# Fitting a minibinder to a DUF6129 domain-containing protein

The site on this DUF6129 domain-containing protein from Methylococcaceae posed a problem of mixed chemistry. A binder had to cover nonpolar target residues while also accommodating nearby histidines, charged side chains and exposed backbone, much of this in loops.

Target sequence: MVTQELADTIAATVESLGIDETVIGRLRADHPGIHFTYCIDDDIPNHEPVLECPGFNLYLVDGRDHCLCLTQNYEQASGFVVAEIIND

Starting minibinder, 91 residues: NNNKKPLSDEELFSIVLYLQLKAEDVLEGEITLKEFEESAKELLEHYKDIFITKKDKKQIFGRIKEYLKKFNAKEILKIVEKALNEFIASQ

Predicted complex (target, then binder):
Amino acid sequence: MVTQELADTIAATVESLGIDETVIGRLRADHPGIHFTYCIDDDIPNHEPVLECPGFNLYLVDGRDHCLCLTQNYEQASGFVVAEIIND
Amino acid sequence: NNNKKPLSDEELFSIVLYLQLKAEDVLEGEITLKEFEESAKELLEHYKDIFITKKDKKQIFGRIKEYLKKFNAKEILKIVEKALNEFIASQ
């Protein structure tokens, strides 16, 4: 179940490990049944994160109906996007 | 074609993220390549009322290719490109 407590745990994990090609796989292994994917934060279209962290933001996604949409509603959420902040 | 809406940025983002999620499922052995292909077709059927251009395809495919560049994902990328090409051709 996707909760704020889970979001805090994921944020701590990503902060501790840094973002590389392995972090999504580790999150999926640690939290079976929860969706995880990655993008660059600049690609997020006009949505607010549920957590702002150093170097990345977390967003909720609902992927249960053969599509995937950003959401602000933990009850609707099936997982997270880890959105890396790239400073140009 | 005249009744179809252009693909929005949010819809493009949703398509990319869904395909990334399903690609991870293939890489971890949770679904087969055949199941991935069916999921990609079902996803695009969800957007049947949306007009997807060749430029949109390049953006979608490019983001997924970048995401998968460090994985052994050639067959996944072939399926994505084929599904997008077939969808565009059917418009």
């Amino acid at each position: 179940m996707v909760t704020q407590e889970l979001a805090d745990t994921i944020a701590a994990t990503v902060e501790s490990l840094g973002i590389d090609e392995t972090v999504i796989g580790r999150l999926r292994a640690d939290h079976p049944g929860i969706h995880f994917t990655y993008c660059i934060d600049d690609d997020i279209p006009n949505h607010e994160p549920v957590l702002e962290c150093p170097g990345f933001n977390l967003y909720l996604v609902d992927g249960r109906d053969h599509c995937l949409c950003l959401t602000q509603n933990y009850e609707q959420a099936s997982g997270f996007v880890v959105a890396e902040i790239i400073n140009d | 074609n005249n009744n179809k809406k252009p693909l929005s940025d949010e819809e493009l983002f949703s398509i990319v993220l869904y395909l990334q999620l399903k690609a991870e499922d293939v890489l971890e052995g949770e679904i087969t390549l055949k199941e991935f292909e069916e999921s990609a077709k079902e996803l695009l059927e969800h957007y049947k009322d949306i007009f997807i251009t060749k430029k949109d395809k390049k953006q979608i495919f490019g983001r997924i290719k970048e995401y998968l560049k460090k994985f052994n994902a050639k067959e996944i990328l072939k399926i994505v490109e084929k599904a997008l090409n077939e969808f565009i051709a059917s418009q």

Binder helix 1 ran from target P45 and H47, past T37 and L68, to R28. Helix 2 touched target C67, and helix 3 touched target Y38. All structures and outcomes here were computed, and none was measured at the bench. Each variant was made from the working design, the best one up to that point.

## L to F at position 21

Binder L21, in helix 1, rested against target H35 on a strand. Mutation to F was predicted to be damaging. The ring kept H35 and reached target L68, and binder R63 met target D43, but binder H46 left target C67. The extra bulk may have shifted the neighboring helices.

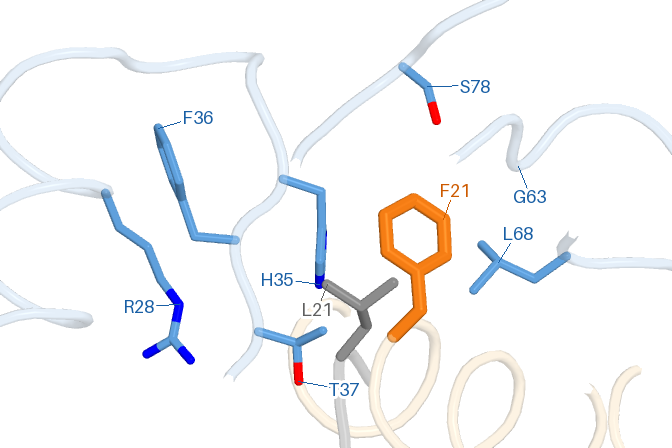
L to F at position 21 near target H35, T37 and L68, with the old side chain gray, the new one orange and target residues blue. In every panel, a dashed line is a polar contact in that particular model; the discussion ignores those that don't recur across predictions.

## F to Y at position 13

This variant added a hydroxyl to binder F13, which sat on helix 1 among target C39, D43, I44, P45 and L70. Predicted binding was greatly reduced, and the binder could not be placed reliably. The pocket probably offered the hydroxyl too little room or no hydrogen-bond partner.

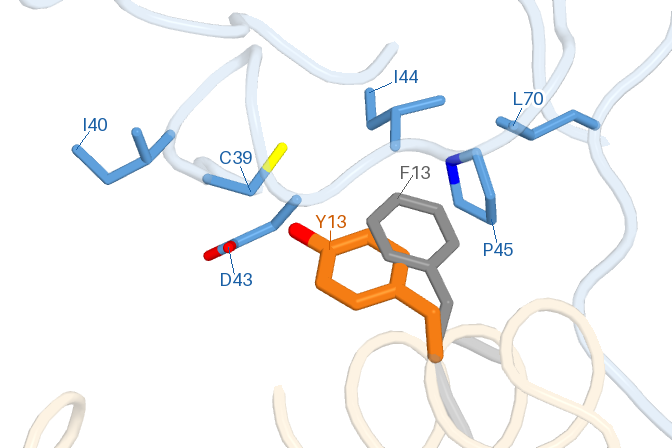
F to Y at position 13, among target C39, D43, I44, P45 and L70.

## D to I at position 9 and Y to I at position 18

On helix 1, binder D9 grazed target P45, while binder Y18 lay along target H66, C67 and L68. With isoleucine at both positions, the variant was far inferior by the score. No dependable complex emerged. A short branched chain may have covered the loop poorly at position 18, but the mutations were not separated.

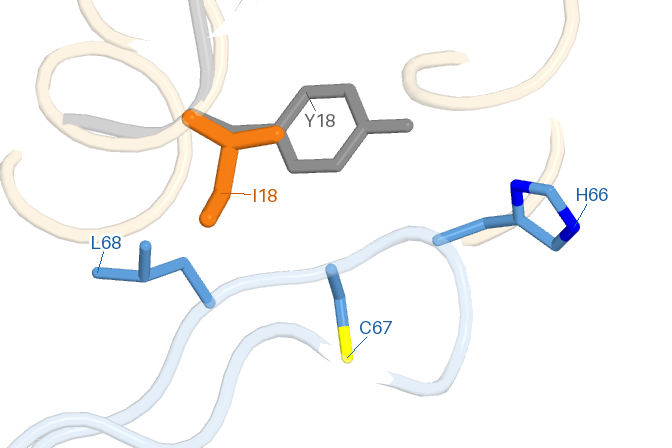
Y to I at position 18, overlaid on the earlier design's pose beside target H66, C67 and L68.

## S to N at position 14

Binder S14, on helix 1, hydrogen-bonded to the backbone of target L68. The variant with N was predicted to bind better and became the working design. N14 kept the bond and also packed against L68, although binder E24 lost its packing with target R28. The longer polar side chain plausibly filled space that serine had left open.

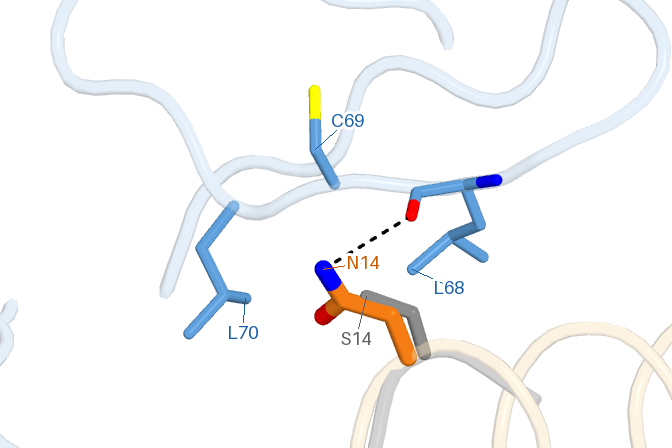
S to N at position 14, beside target L68, C69 and L70.

## E to R at position 10

This mutation reversed the charge of binder E10, which touched target P45 and H47 from early in helix 1 and hydrogen-bonded to the histidine. By the model, the variant was much less likely to bind. R10 stayed against P45 and bonded to its backbone but lost H47, and binder Y67 left target Y38. An acceptor seemed to suit that histidine better than a cationic donor did.

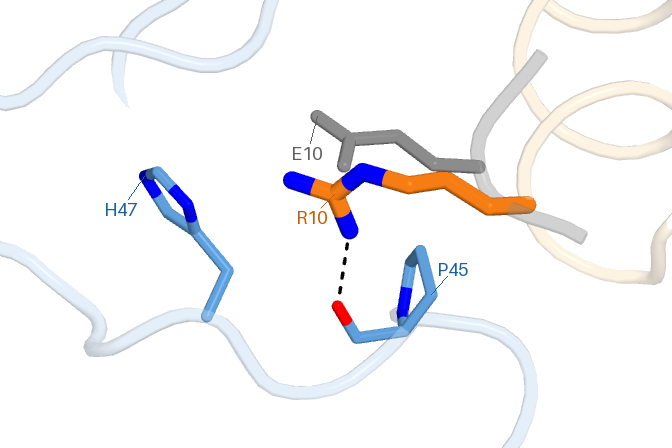
E to R at position 10, with target P45 and H47.

## E to R at position 10 and N to W at position 14

Here the same reversal, facing target P45 and H47, was paired with tryptophan in place of binder N14, the partner of target L68. The pair was predicted to be severely damaging and gave no trustworthy pose. Tryptophan may have crowded the loop, but R10 alone had already carried a large penalty.

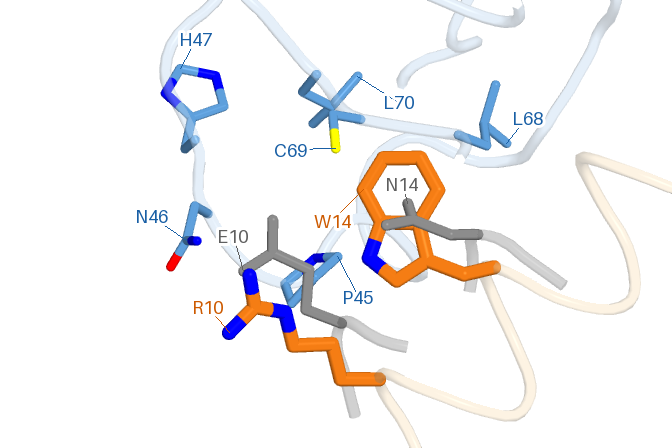
E to R at position 10 and N to W at position 14, near target P45, H47, L68 and L70.

## L to Y at position 17 and R to D at position 63

Binder L17, midway along helix 1, nestled against target T37, L68 and V81, while binder R63 on helix 3 brushed target D43. Predicted binding fell sharply with the two mutations, leaving the arrangement of the chains uncertain. Tyrosine could have overfilled the leucine's space, and the new aspartate could have repelled target D43.

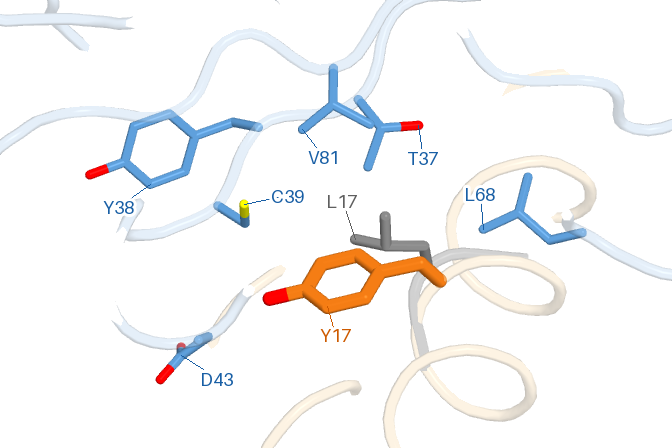
L to Y at position 17, among target T37, L68 and V81.

## E to D at position 30

This mutation shortened binder E30, a loop residue salt-bridged to target R28. The result was inferior by the score. D30 kept its bridge, but binder E28 lost R28 and binder L43 lost target C67. New contacts from binder L21 and Y67 around target T37 evidently did not compensate. Glutamate's reach may have helped neighboring acids share the arginine.

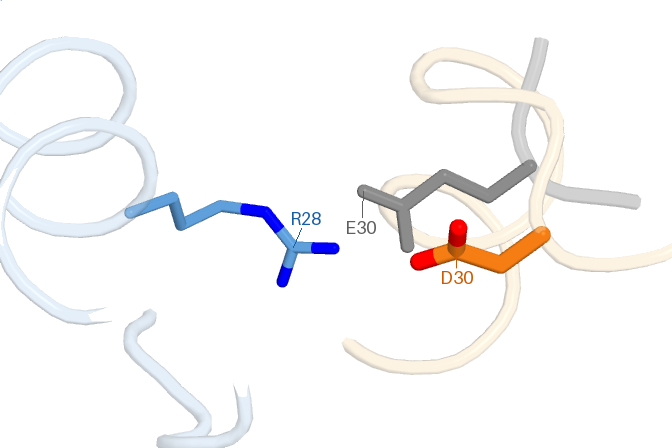
E to D at position 30, opposite target R28.

## Y to M at position 18

Methionine replaced the ring of binder Y18, which spanned target H66, C67 and L68. The variant was predicted to bind worse. M18 held H66 and L68, but neither it nor binder L43 touched target C67 any longer. A flexible chain apparently covered this loop less well than a flat ring.

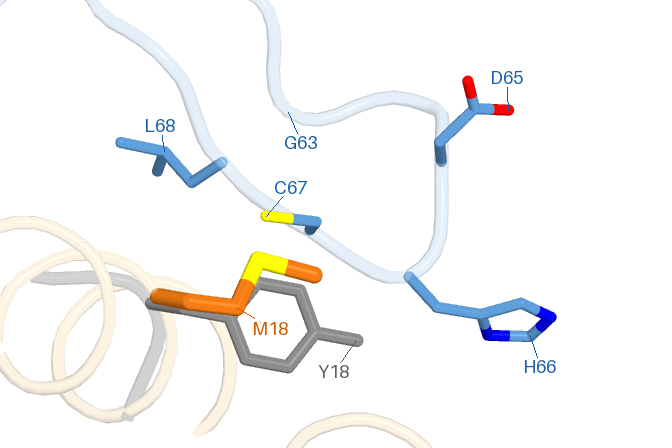
Y to M at position 18, along target H66, C67 and L68.

## L to I at position 21 and E to M at position 42

Binder L21 touched target H35, and binder E42 on helix 2 both packed against and hydrogen-bonded to target H66. Together the mutations were predicted to be advantageous, and both entered the working design. I21 contacted target T37 as well as H35, while M42 lay against H66 without the bond. Binder K70 reached target E21, and binder E24 lost a salt bridge to target R28. Better nonpolar packing was a plausible cause, though neither mutation could be credited alone.

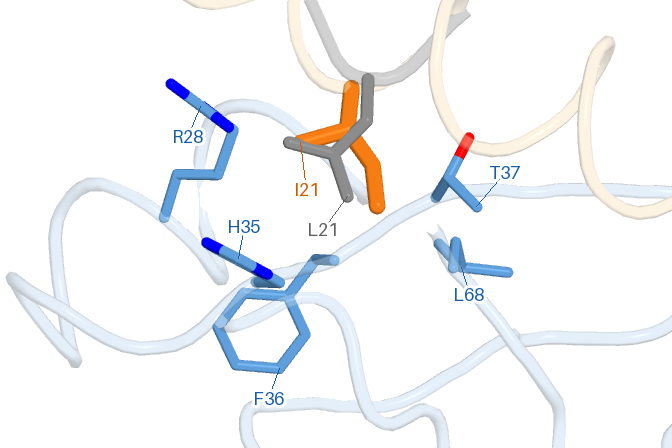
L to I at position 21, near target H35, F36 and T37.

## D to T at position 25

Binder D25, late in helix 1, formed a salt bridge with target R28. Neutral threonine made the variant far less likely to bind, by the model. T25 only skimmed the arginine, suggesting that the charge pair had mattered despite the other acids nearby.

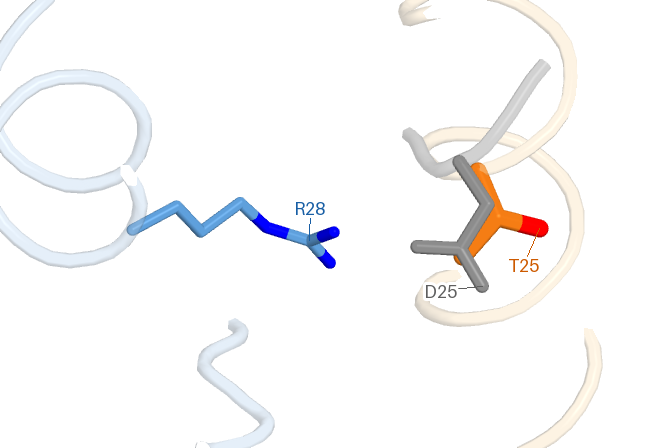
D to T at position 25, facing target R28.

## L to N at position 17

An amide of similar size replaced binder L17 against target T37, L68 and V81. This was predicted to be highly damaging, and no credible bound arrangement was found. Burying a polar group in largely nonpolar surroundings probably cost hydration with little in return.

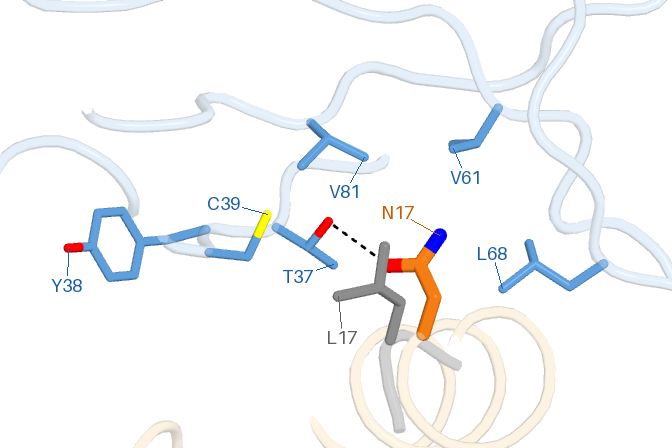
L to N at position 17, among target T37, V61, L68 and V81.

## E to Q at position 10 and N to I at position 14

Binder E10 hydrogen-bonded to target H47, and binder N14 to the backbone of target L68. The double variant was predicted to bind much worse. Q10 still touched target P45 and I14 still touched L68, but both bonds were gone, while binder H46 gained target H66. Packing seemed a poor substitute for these polar contacts, though each mutation's share was unknown.

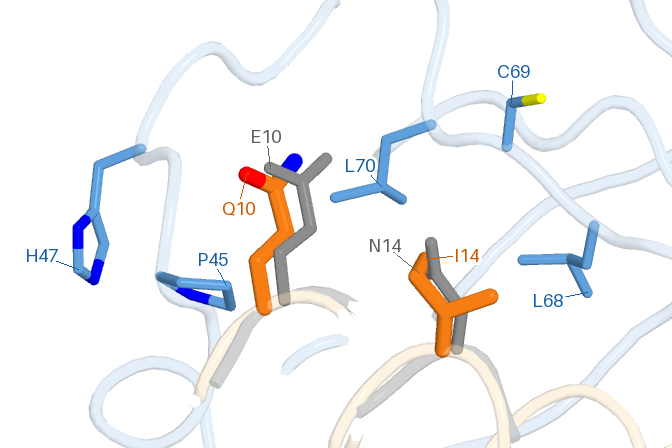
E to Q at position 10 and N to I at position 14, with target P45, H47 and L68.

## Y to F at position 18

This mutation removed the hydroxyl from binder Y18, beside target H66, C67 and L68. It was predicted to be tolerated, with essentially no change, and the working design kept tyrosine. F18 touched the same residues, although binder K70 left target E21. The ring thus appeared to matter more than its hydroxyl.

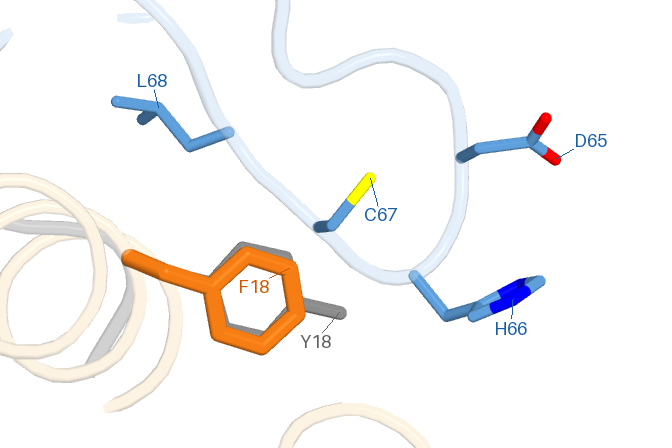
Y to F at position 18, beside target H66, C67 and L68.

## F to W at position 13 and Y to M at position 67

Binder F13 occupied the pocket around target C39, I44 and P45, and binder Y67 on helix 3 leaned on target Y38. Mutating both greatly reduced predicted binding. Without a reliable pose, new contacts could not be read. An oversized indole would fit the earlier result with tyrosine at position 13, but M67 may also have contributed.

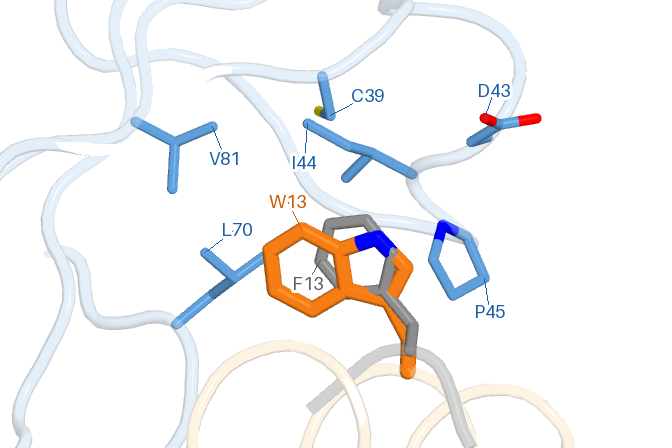
F to W at position 13, among target C39, D43, I44, P45 and L70.

## E to L at position 10

Leucine replaced the acid of binder E10 next to target P45 and H47. The variant was inferior by the score. L10 retained only P45, which binder D9 now also touched. Losing H47 was again the likely cost, though a neutral residue was penalized less than arginine had been.

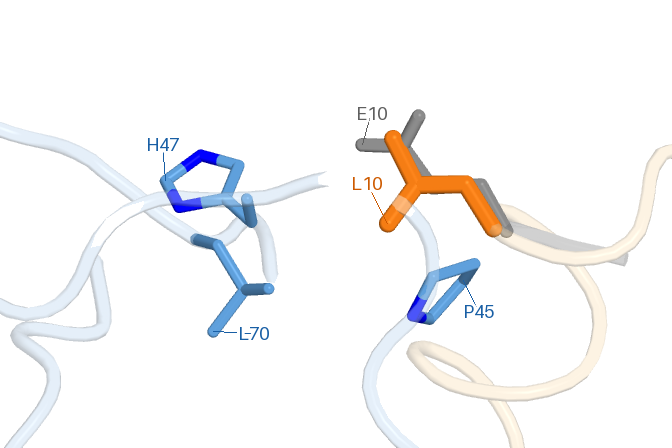
E to L at position 10, near target P45, H47 and L70.

## L to R at position 43

Binder L43, on helix 2, made a nonpolar contact with target C67. With arginine there, the design was predicted to bind far worse. R43 hydrogen-bonded to the backbone of target H66 and C67, and helix 1 gained some packing. However, binder N14 lost its hold on target L68, and binder F13 left target D43. Accommodating the long charged chain may have displaced more valuable contacts.

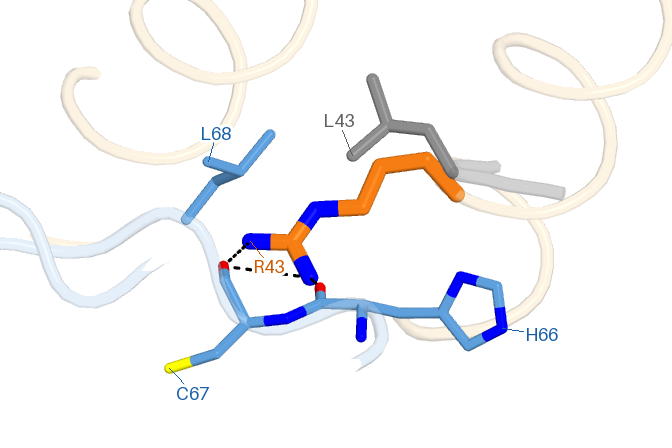
L to R at position 43, beside target H66, C67 and L68.

## M to Q at position 42 and Y to I at position 47

On helix 2, binder M42 lay against target H66, and binder Y47 just reached target L68. This pair of mutations was far inferior by the score. Neither new residue kept a consistent target contact. Binder H46 moved from target C67 to H66, and binder E10 lost target P45, despite gains by binder I21 and E24. Helix 2 may have settled differently, through either mutation or both.

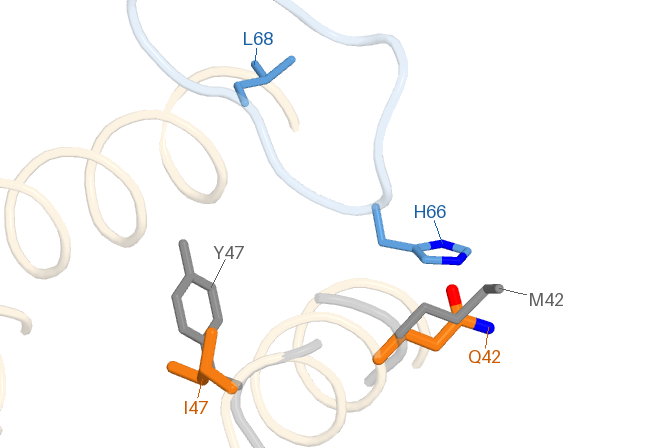
M to Q at position 42 and Y to I at position 47, with target H66 and L68.

## S to E at position 39

Binder S39, on helix 2, had no lasting contact with the target. Predicted binding was improved by glutamate, which was carried forward. E39 hydrogen-bonded to target H66, and binder H46 gained a bond to the backbone of target D65. The longer side chain probably bridged a gap that serine could not.

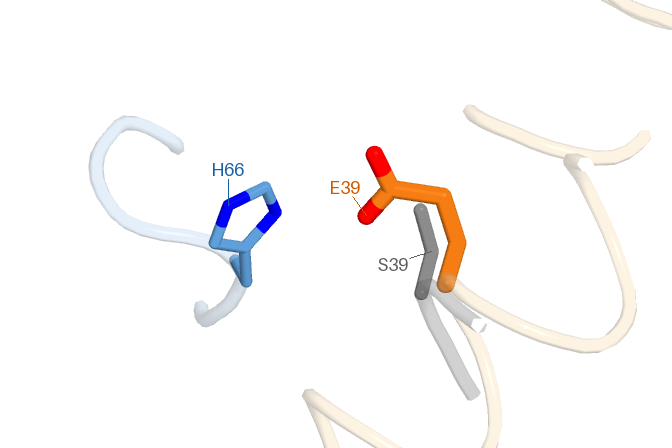
S to E at position 39, facing target H66.

## The resulting design and what the predictions favored

The best design combined S to N at position 14, L to I at position 21, S to E at position 39 and E to M at position 42. It was predicted to bind far better than the start, with a confidently modelled interface.

Final sequence: NNNKKPLSDEELFNIVLYLQIKAEDVLEGEITLKEFEEEAKMLLEHYKDIFITKKDKKQIFGRIKEYLKKFNAKEILKIVEKALNEFIASQ

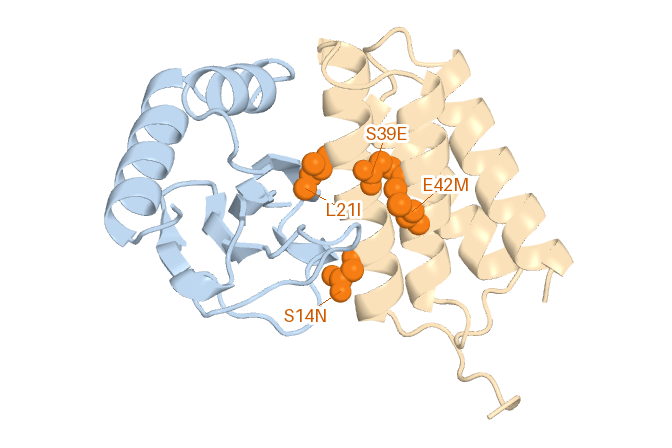
The whole final complex, with the target pale blue, the binder pale orange and side chains that differ from the start as orange spheres.

The predictions favored a closely fitted nonpolar center on binder helix 1: phenylalanine at position 13, leucine at 17 and an aromatic ring, Y or F, at 18. Variants with larger rings at 13, a polar or bulky residue at 17, or no ring at 18 all fared worse, though some carried a second mutation. At 21, phenylalanine was disfavored, while isoleucine was favored in combination with methionine at 42.

Around that center, the predictions favored polar groups with suitable reach: binder E10 for target H47, binder N14 for the backbone of target L68, and binder E39 for target H66. Target R28 was best served by an acid at binder position 25 and by glutamate over aspartate at 30. On helix 2, nonpolar M42 and L43 suited target H66 and C67. The changes to avoid were arginine at binder position 10 or 43, loss of the charge at 25, and trading the hydrogen bonds at 10 and 14 for packing alone.